# Side-chain changes in a parvalbumin minibinder

This site on parvalbumin, a calcium-binding protein, poses a mixed chemical problem: carboxylates that are costly to strip of water lie beside neutral amides and an exposed leucine. A 69-residue minibinder faced it with two helices. All structures and binding outcomes were computed from modelled interfaces, not measured.

Target sequence: MVMARSELMLTMAFAGVLTDADIAAALDASKDAGTFDHKKFFKSCGLHGKSADDIKKAFAIIDQDKSGFIEEDELKLFLQNFKSGARVLNDAETKAFLGAGDTDGDGKIGADEFVVLVKAT

Starting binder and first incumbent: SILMIQIKLKIKRIIVAKERLAKVKRELKNPKLSKKERRKLKARIKRIKARIPRYIAMLKELIYAYLNQ

Co-folded model of the target and the binder:
């Protein structure tokens, strides 16, 4: 199987949790600035239908510094976890995403908050 | 290469974290902040300041791996 390097990274990062086809569809629907909506993305990539344990596996990939929390600067680069070179979210998209998951208003999203956020659609 | 892709991604994460840090520091300068709001911004600054060295350490390991392949 011969794949582009960015597609190979998608396959390796989420192997056993999300399919490449679902990831590609979700990225395509979010490719233009301002078109990202976390609810639509989670449904399109298939994460919405996963168990809490599988969603926490995805959280661990997104939590790049392994702090146990996702913060605004990590959310701006959310799409790059699925494809290298994917676009940076604009400020409006990032604020909406953080606001939906940050139930305590402390500027960070923990693993349990992320599970609730993914399933809340 | 996969390592070079990972290096470029980590550099981007460092840049974005530094930009966010500068933005939060500017927000902290608002004299109308409540005590609670000021405490939350200070906690955010502390977390971002801790994250940047961790990213730099990870970047250094990626660079060493790339140069030794």
């Amino acid at each position: 199987m011969v794949m582009a390097r960015s597609e190979l990274m998608l396959t390796m990062a989420f192997a056993g949790v999300l399919t490449d086809a679902d990831i590609a569809a979700a990225l395509d629907a979010s490719k233009d600035a301002g078109t990202f909506d976390h609810k639509k993305f989670f449904k399109s990539c298939g994460l919405h239908g996963k168990s809490a344990d599988d969603i926490k596996k995805a959280f661990a990939i997104i939590d790049q510094d392994k702090s146990g929390f996702i913060e605004e600067d990590e959310l701006k680069l959310f799409l790059q976890n699925f494809k290298s070179g994917a676009r940076v979210l604009n400020d409006a998209e990032t604020k909406a995403f953080l606001g939906a998951g940050d139930t305590d208003g402390d500027g960070k999203i923990g693993a349990d908050e992320f599970v609730v956020l993914v399933k809340a659609t | 290469s996969i390592l070079m892709i990972q290096i470029k991604l980590k550099i981007k994460r460092i840049i974005v974290a530094k930009e966010r840090l500068a933005k939060v520091k500017r927000e902290l300068k608002n004299p109308k902040l409540s005590k609670k709001e000021r405490r939350k911004l200070k906690a955010r600054i502390k977390r971002i300041k801790a994250r940047i060295p961790r990213y730099i350490a990870m970047l250094k390991e990626l660079i060493y791996a790339y140069l030794n392949q």

1. With p.Arg13Gln, the binder was predicted to hold the target less firmly. On helix 1, arginine had lain against target Gln64 and Leu77 and hydrogen-bonded to Asn81. Glutamine kept the Leu77 contact but bonded to Gln64 instead, and binder Arg51 lost its salt bridge to target Asp65.

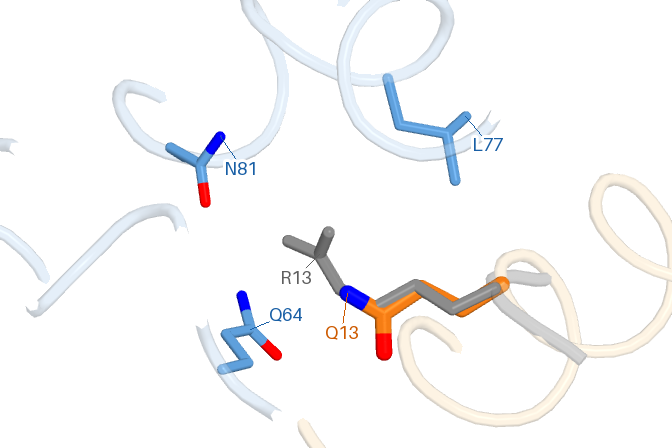
The p.Arg13Gln change (old side chain gray, new orange) with target Gln64, Leu77 and Asn81 in blue. Throughout, dashed lines are the polar contacts of just the one model drawn; some don't hold up in repeat predictions, and the text doesn't count them.

2. p.Arg13Ser in the binder: predicted to be roughly on par with the incumbent. Serine only grazed target Gln64 and Leu77, and the same Asn81 and Asp65 links disappeared. Those losses alone therefore did not explain glutamine's result.

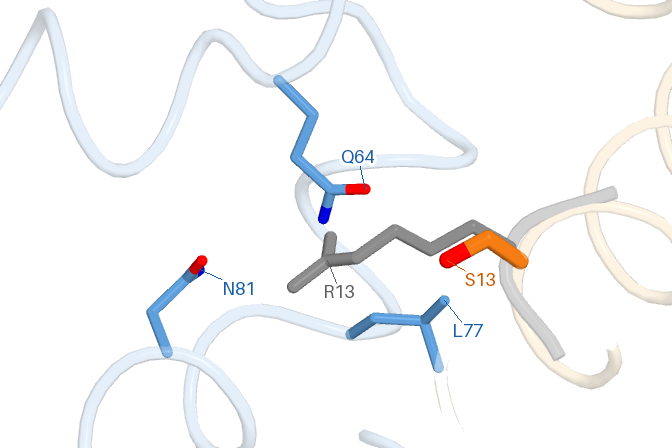
p.Arg13Ser with target Gln64, Leu77 and Asn81.

3. I'd call p.Leu9Asn + p.Lys12Val + p.Arg47Glu a heavy loser for predicted binding. The complex could not be modelled reliably. Arg47 on helix 2 had paired with target Glu71, which glutamate might repel, but the helix 1 changes also put packing against target Leu77, Gln80 and Ser84 at risk.

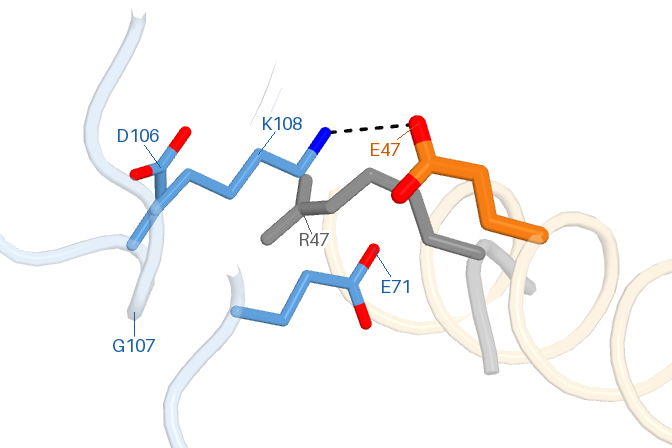
p.Arg47Glu with target Glu71, Asp106 and Lys108.

4. The p.Arg20Val variant was expected to bind far more tightly, and became the incumbent. Valine on helix 1 gave up a salt bridge to target Glu72 but packed against Glu72, Asp73 and now Lys76. Binder Lys23 and Arg44 took over pairing with Glu72. An uncharged side chain plausibly sat more comfortably beside the target's lysine.

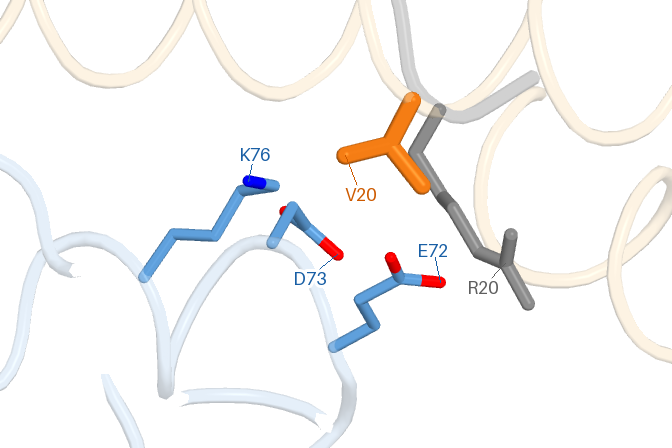
p.Arg20Val with target Glu72, Asp73 and Lys76.

5. p.Tyr55Lys: essentially no change in predicted binding. This helix 2 position traded contact with target Gln64 for salt bridges to Asp65 and Asp73. Binder Arg51 and Lys40 lost bonds to target Glu74 and Gly105, respectively, perhaps cancelling the gain. Tyrosine stayed.

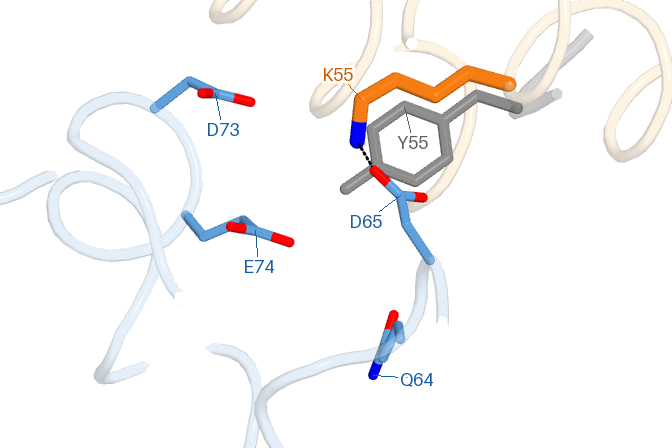
p.Tyr55Lys with target Gln64, Asp65, Asp73 and Glu74.

6. With p.Arg51Asn, the modelled binder held the target less firmly. From helix 2, arginine had bridged target Asp65, Glu71, Asp73 and Glu74. Asparagine managed only a hydrogen bond to Glu71, and the binder shifted. The acidic cluster apparently needed arginine's reach and charge.

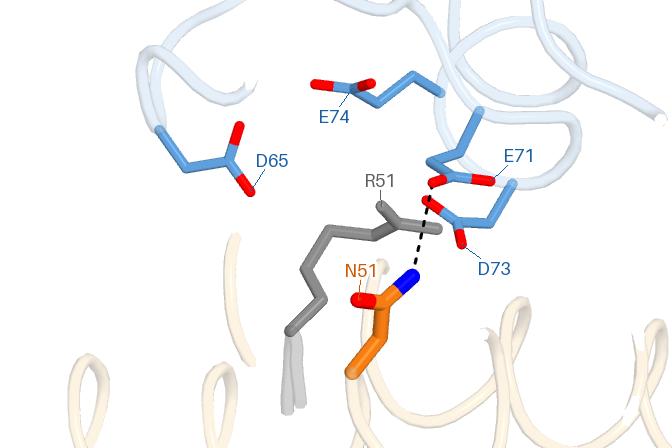
p.Arg51Asn with target Asp65, Glu71, Asp73 and Glu74.

7. p.Lys12Phe + p.Ile48Val in the binder: predicted to be far poorer than the incumbent. Lys12 had rested on target Leu77, while Ile48 on helix 2 skimmed target Asp73. No dependable structure emerged to explain the loss or assign it to either change.

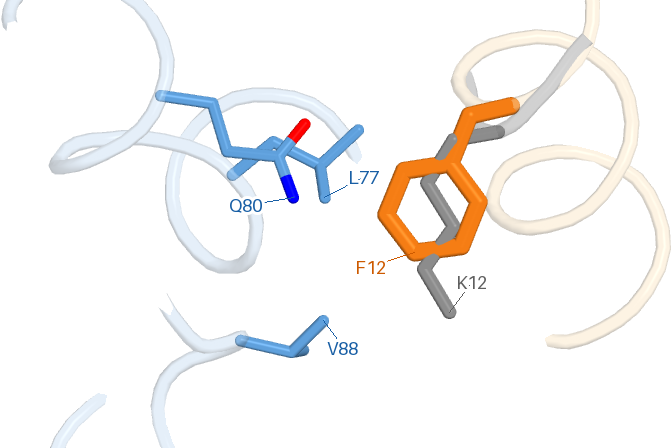
p.Lys12Phe with target Leu77, Gln80 and Val88.

8. I'd call p.Ile2Leu + p.Arg13Lys + p.Arg51Trp a major loser for computed binding. The binder's placement was uncertain. Ile2 had hardly reached target Met9, and position 13 had tolerated serine, so suspicion fell on bulky, neutral tryptophan replacing Arg51 among the target's acids, though that change was not isolated.

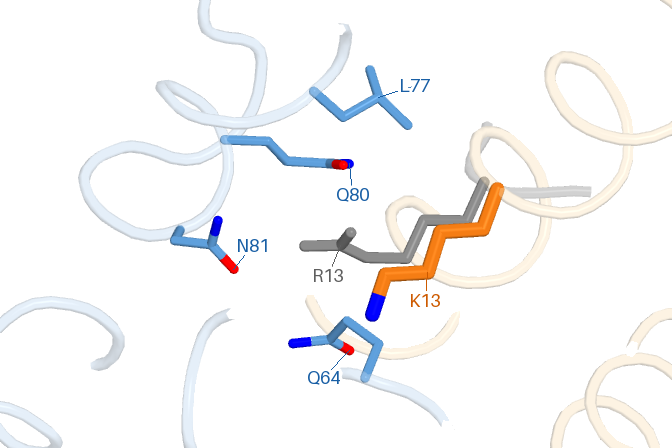
p.Arg13Lys, laid onto the earlier design's pose, with target Gln64, Leu77 and Asn81.

9. The p.Ile48Lys variant was expected to bind far less tightly. Where isoleucine had only brushed target Asp73, lysine formed salt bridges to Glu71 and Asp73, while binder Lys40 lost its bond to target Gly105. Binder Arg47 and Arg51 already served those acids, so another cation may have cost more in desolvation and repulsion than it returned.

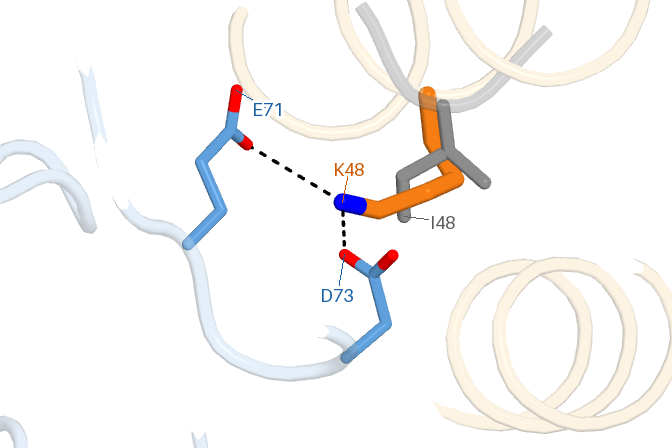
p.Ile48Lys with target Glu71 and Asp73.

10. p.Leu9Ala + p.Arg47Tyr: a much worse predicted binder. Alanine surrendered most of leucine's packing against target Leu10, Gln80 and Ser84. Tyrosine hydrogen-bonded to target Lys108 but lacked arginine's salt bridge to Glu71 and its bond to the Asp106 backbone. Either change could have been responsible.

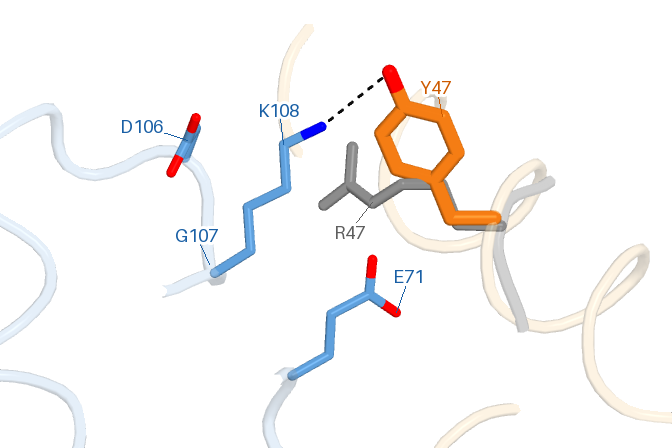
p.Arg47Tyr with target Glu71, Asp106 and Lys108.

11. With p.Lys10Arg + p.Ala17Gln, the binder was predicted to hold the target far less firmly. On helix 1, Lys10 had lightly touched target Gln64, and Ala17 had sat against target Asp73. Glutamine may not have fitted alanine's space, but there was no trustworthy complex to check.

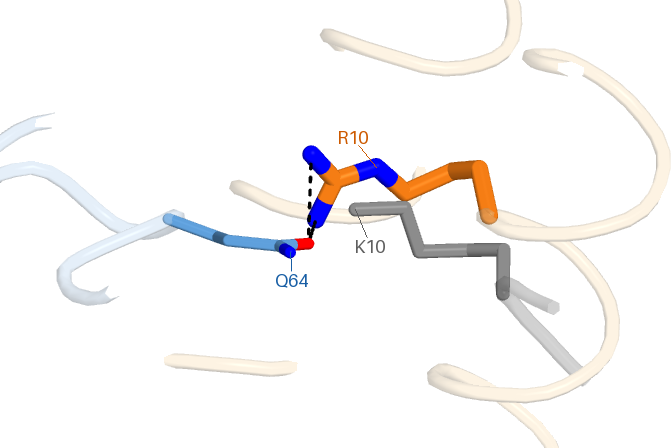
p.Lys10Arg with target Gln64.

12. p.Leu9Gln + p.Val24Tyr in the binder: predicted to beat the incumbent, and both were carried forward. Glutamine loosened the packing around target Gln80 and Ser84. Further along helix 1, where valine had made no lasting contact, tyrosine lay against target Glu72 and hydrogen-bonded to it. Its reach may have helped, though neither change was tested alone.

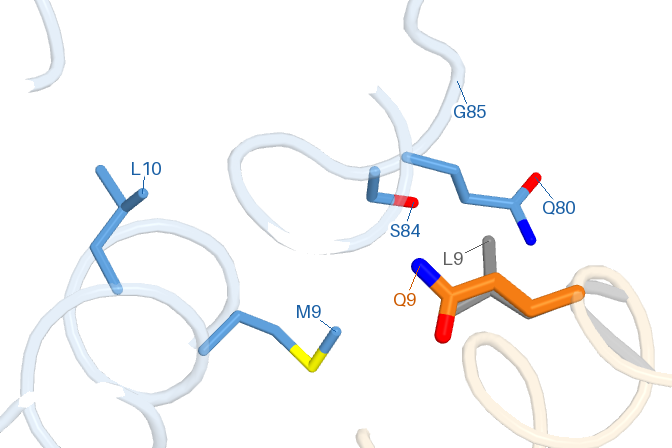
p.Leu9Gln with target Met9, Leu10, Gln80 and Ser84.

13. I'd call p.Lys40Leu + p.Ile48Trp + p.Arg54Ile a severe loser for predicted binding. These helix 2 changes removed the groups that had bonded to the target's Gly105 backbone and paired with Asp65, and added bulk near Asp73. Hydrophobic side chains probably suited this polar surface poorly, but no convincing binding mode was found.

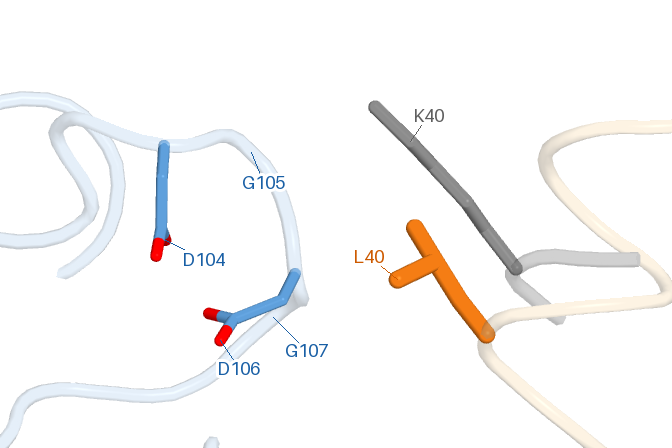
p.Lys40Leu with target Asp104, Gly105 and Asp106.

14. The p.Ala17Asp + p.Arg51Val + p.Arg54Ile variant was expected to bind far less tightly. It could not be placed with confidence. Both arginines had paired with target acids, and Ala17 had touched target Asp73, so lost attraction and new repulsion were plausible causes.

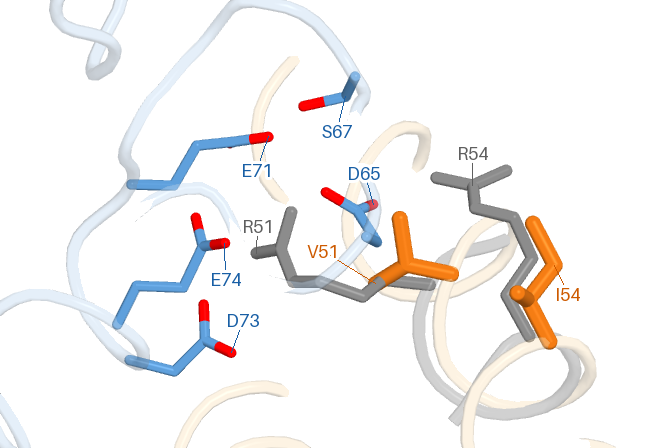
p.Arg51Val + p.Arg54Ile, laid onto the earlier design's pose, with target Asp65, Glu71, Asp73 and Glu74.

15. p.Lys12Leu + p.Val20Tyr + p.Pro53Lys: a better predicted binder, and the new incumbent. Leucine kept lysine's contact with target Leu77, offering it a nonpolar partner. Tyrosine covered target Glu72, Asp73 and Lys76, as valine had. Position 53 made no persistent target contact either way, but removing proline may have steadied helix 2. The credit could not be divided.

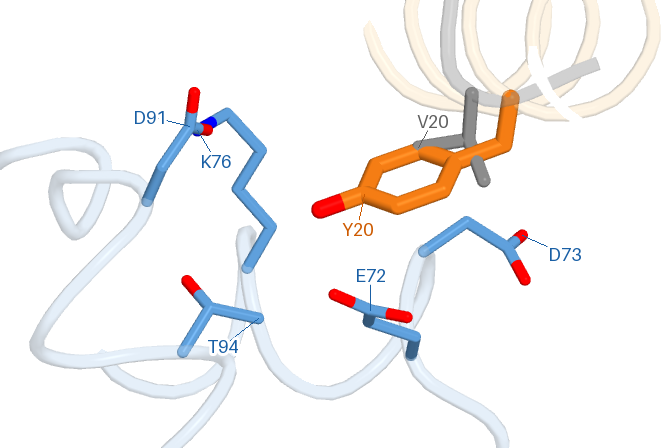
p.Val20Tyr with target Glu72, Asp73 and Lys76.

16. With p.Ile48Arg, the modelled binder held the target less firmly. Isoleucine had by now settled against target Asp73, and arginine added salt bridges to Glu71 and Asp73. As with lysine, the new ion pairs did not pay off, again suggesting too much positive charge in one place.

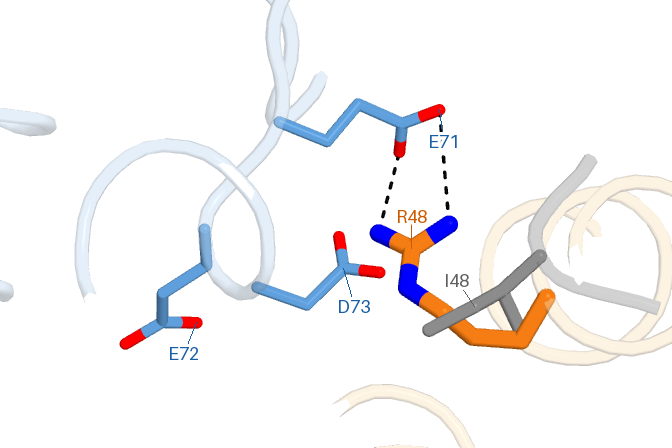
p.Ile48Arg with target Glu71, Glu72 and Asp73.

17. p.Tyr20His in the binder: predicted to be about level with the incumbent, which was retained. Histidine lay against target Glu72, Asp73 and Lys76 just as tyrosine had, suggesting that either ring could supply the packing.

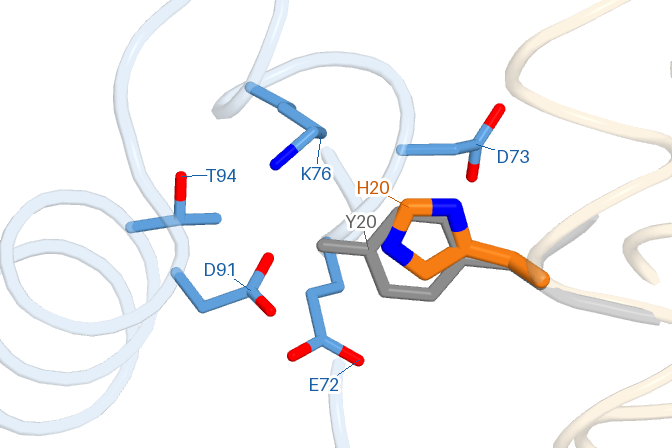
p.Tyr20His with target Glu72, Asp73 and Lys76.

18. I'd call p.Val16His a loser for predicted binding. Histidine on helix 1 kept valine's contacts with target Asp73, Lys76 and Leu77 and added a hydrogen bond to the Asp73 backbone. However, binder Leu12 came away from target Leu77, so the larger, polar ring may have disturbed neighbouring packing.

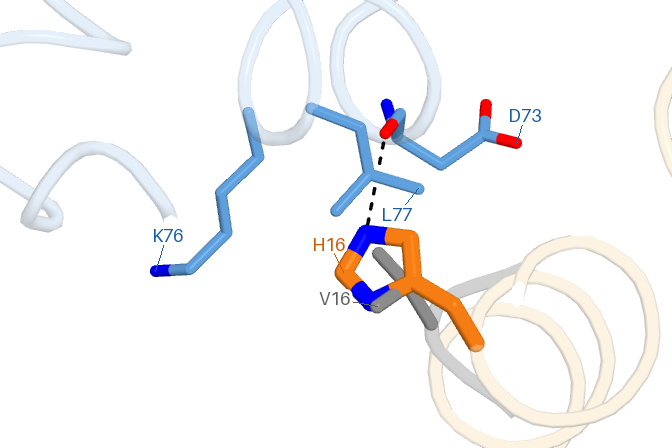
p.Val16His with target Asp73, Lys76 and Leu77.

The best design was variant 15, carrying p.Leu9Gln + p.Lys12Leu + p.Arg20Tyr + p.Val24Tyr + p.Pro53Lys relative to the start. Its interface was confidently modelled, and its predicted binding was far better than the starting binder's.

Final sequence: SILMIQIKQKILRIIVAKEYLAKYKRELKNPKLSKKERRKLKARIKRIKARIKRYIAMLKELIYAYLNQ

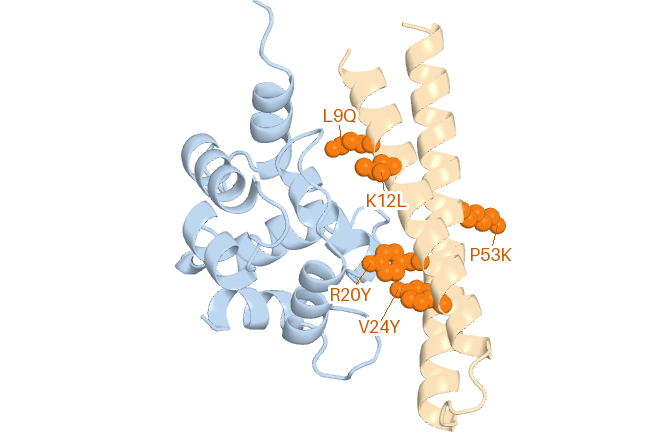
The final complex, with the target pale blue, the binder pale orange and the changed side chains as orange spheres.

On helix 2, the predictions favored long cations at particular positions: Arg51 within the target's Asp65, Glu71, Asp73 and Glu74 cluster, Arg47 at Glu71, Arg54 at Asp65, and Lys40 at the Asp104 and Gly105 backbone. Of these, only Arg51 was tested alone. On helix 1, they favored largely uncharged packing: compact Val16 and probably Leu12 against target Leu77, and valine, tyrosine or histidine at position 20 beside target Lys76. Binder Arg13 bonded to target Asn81 and could give way to serine, though glutamine fared worse.

The predictions disfavored arginine at binder position 20, histidine at 16, a short neutral residue at 51, and lysine or arginine in place of Ile48. Acidic as this site was, extra salt bridges did not by themselves improve predicted binding.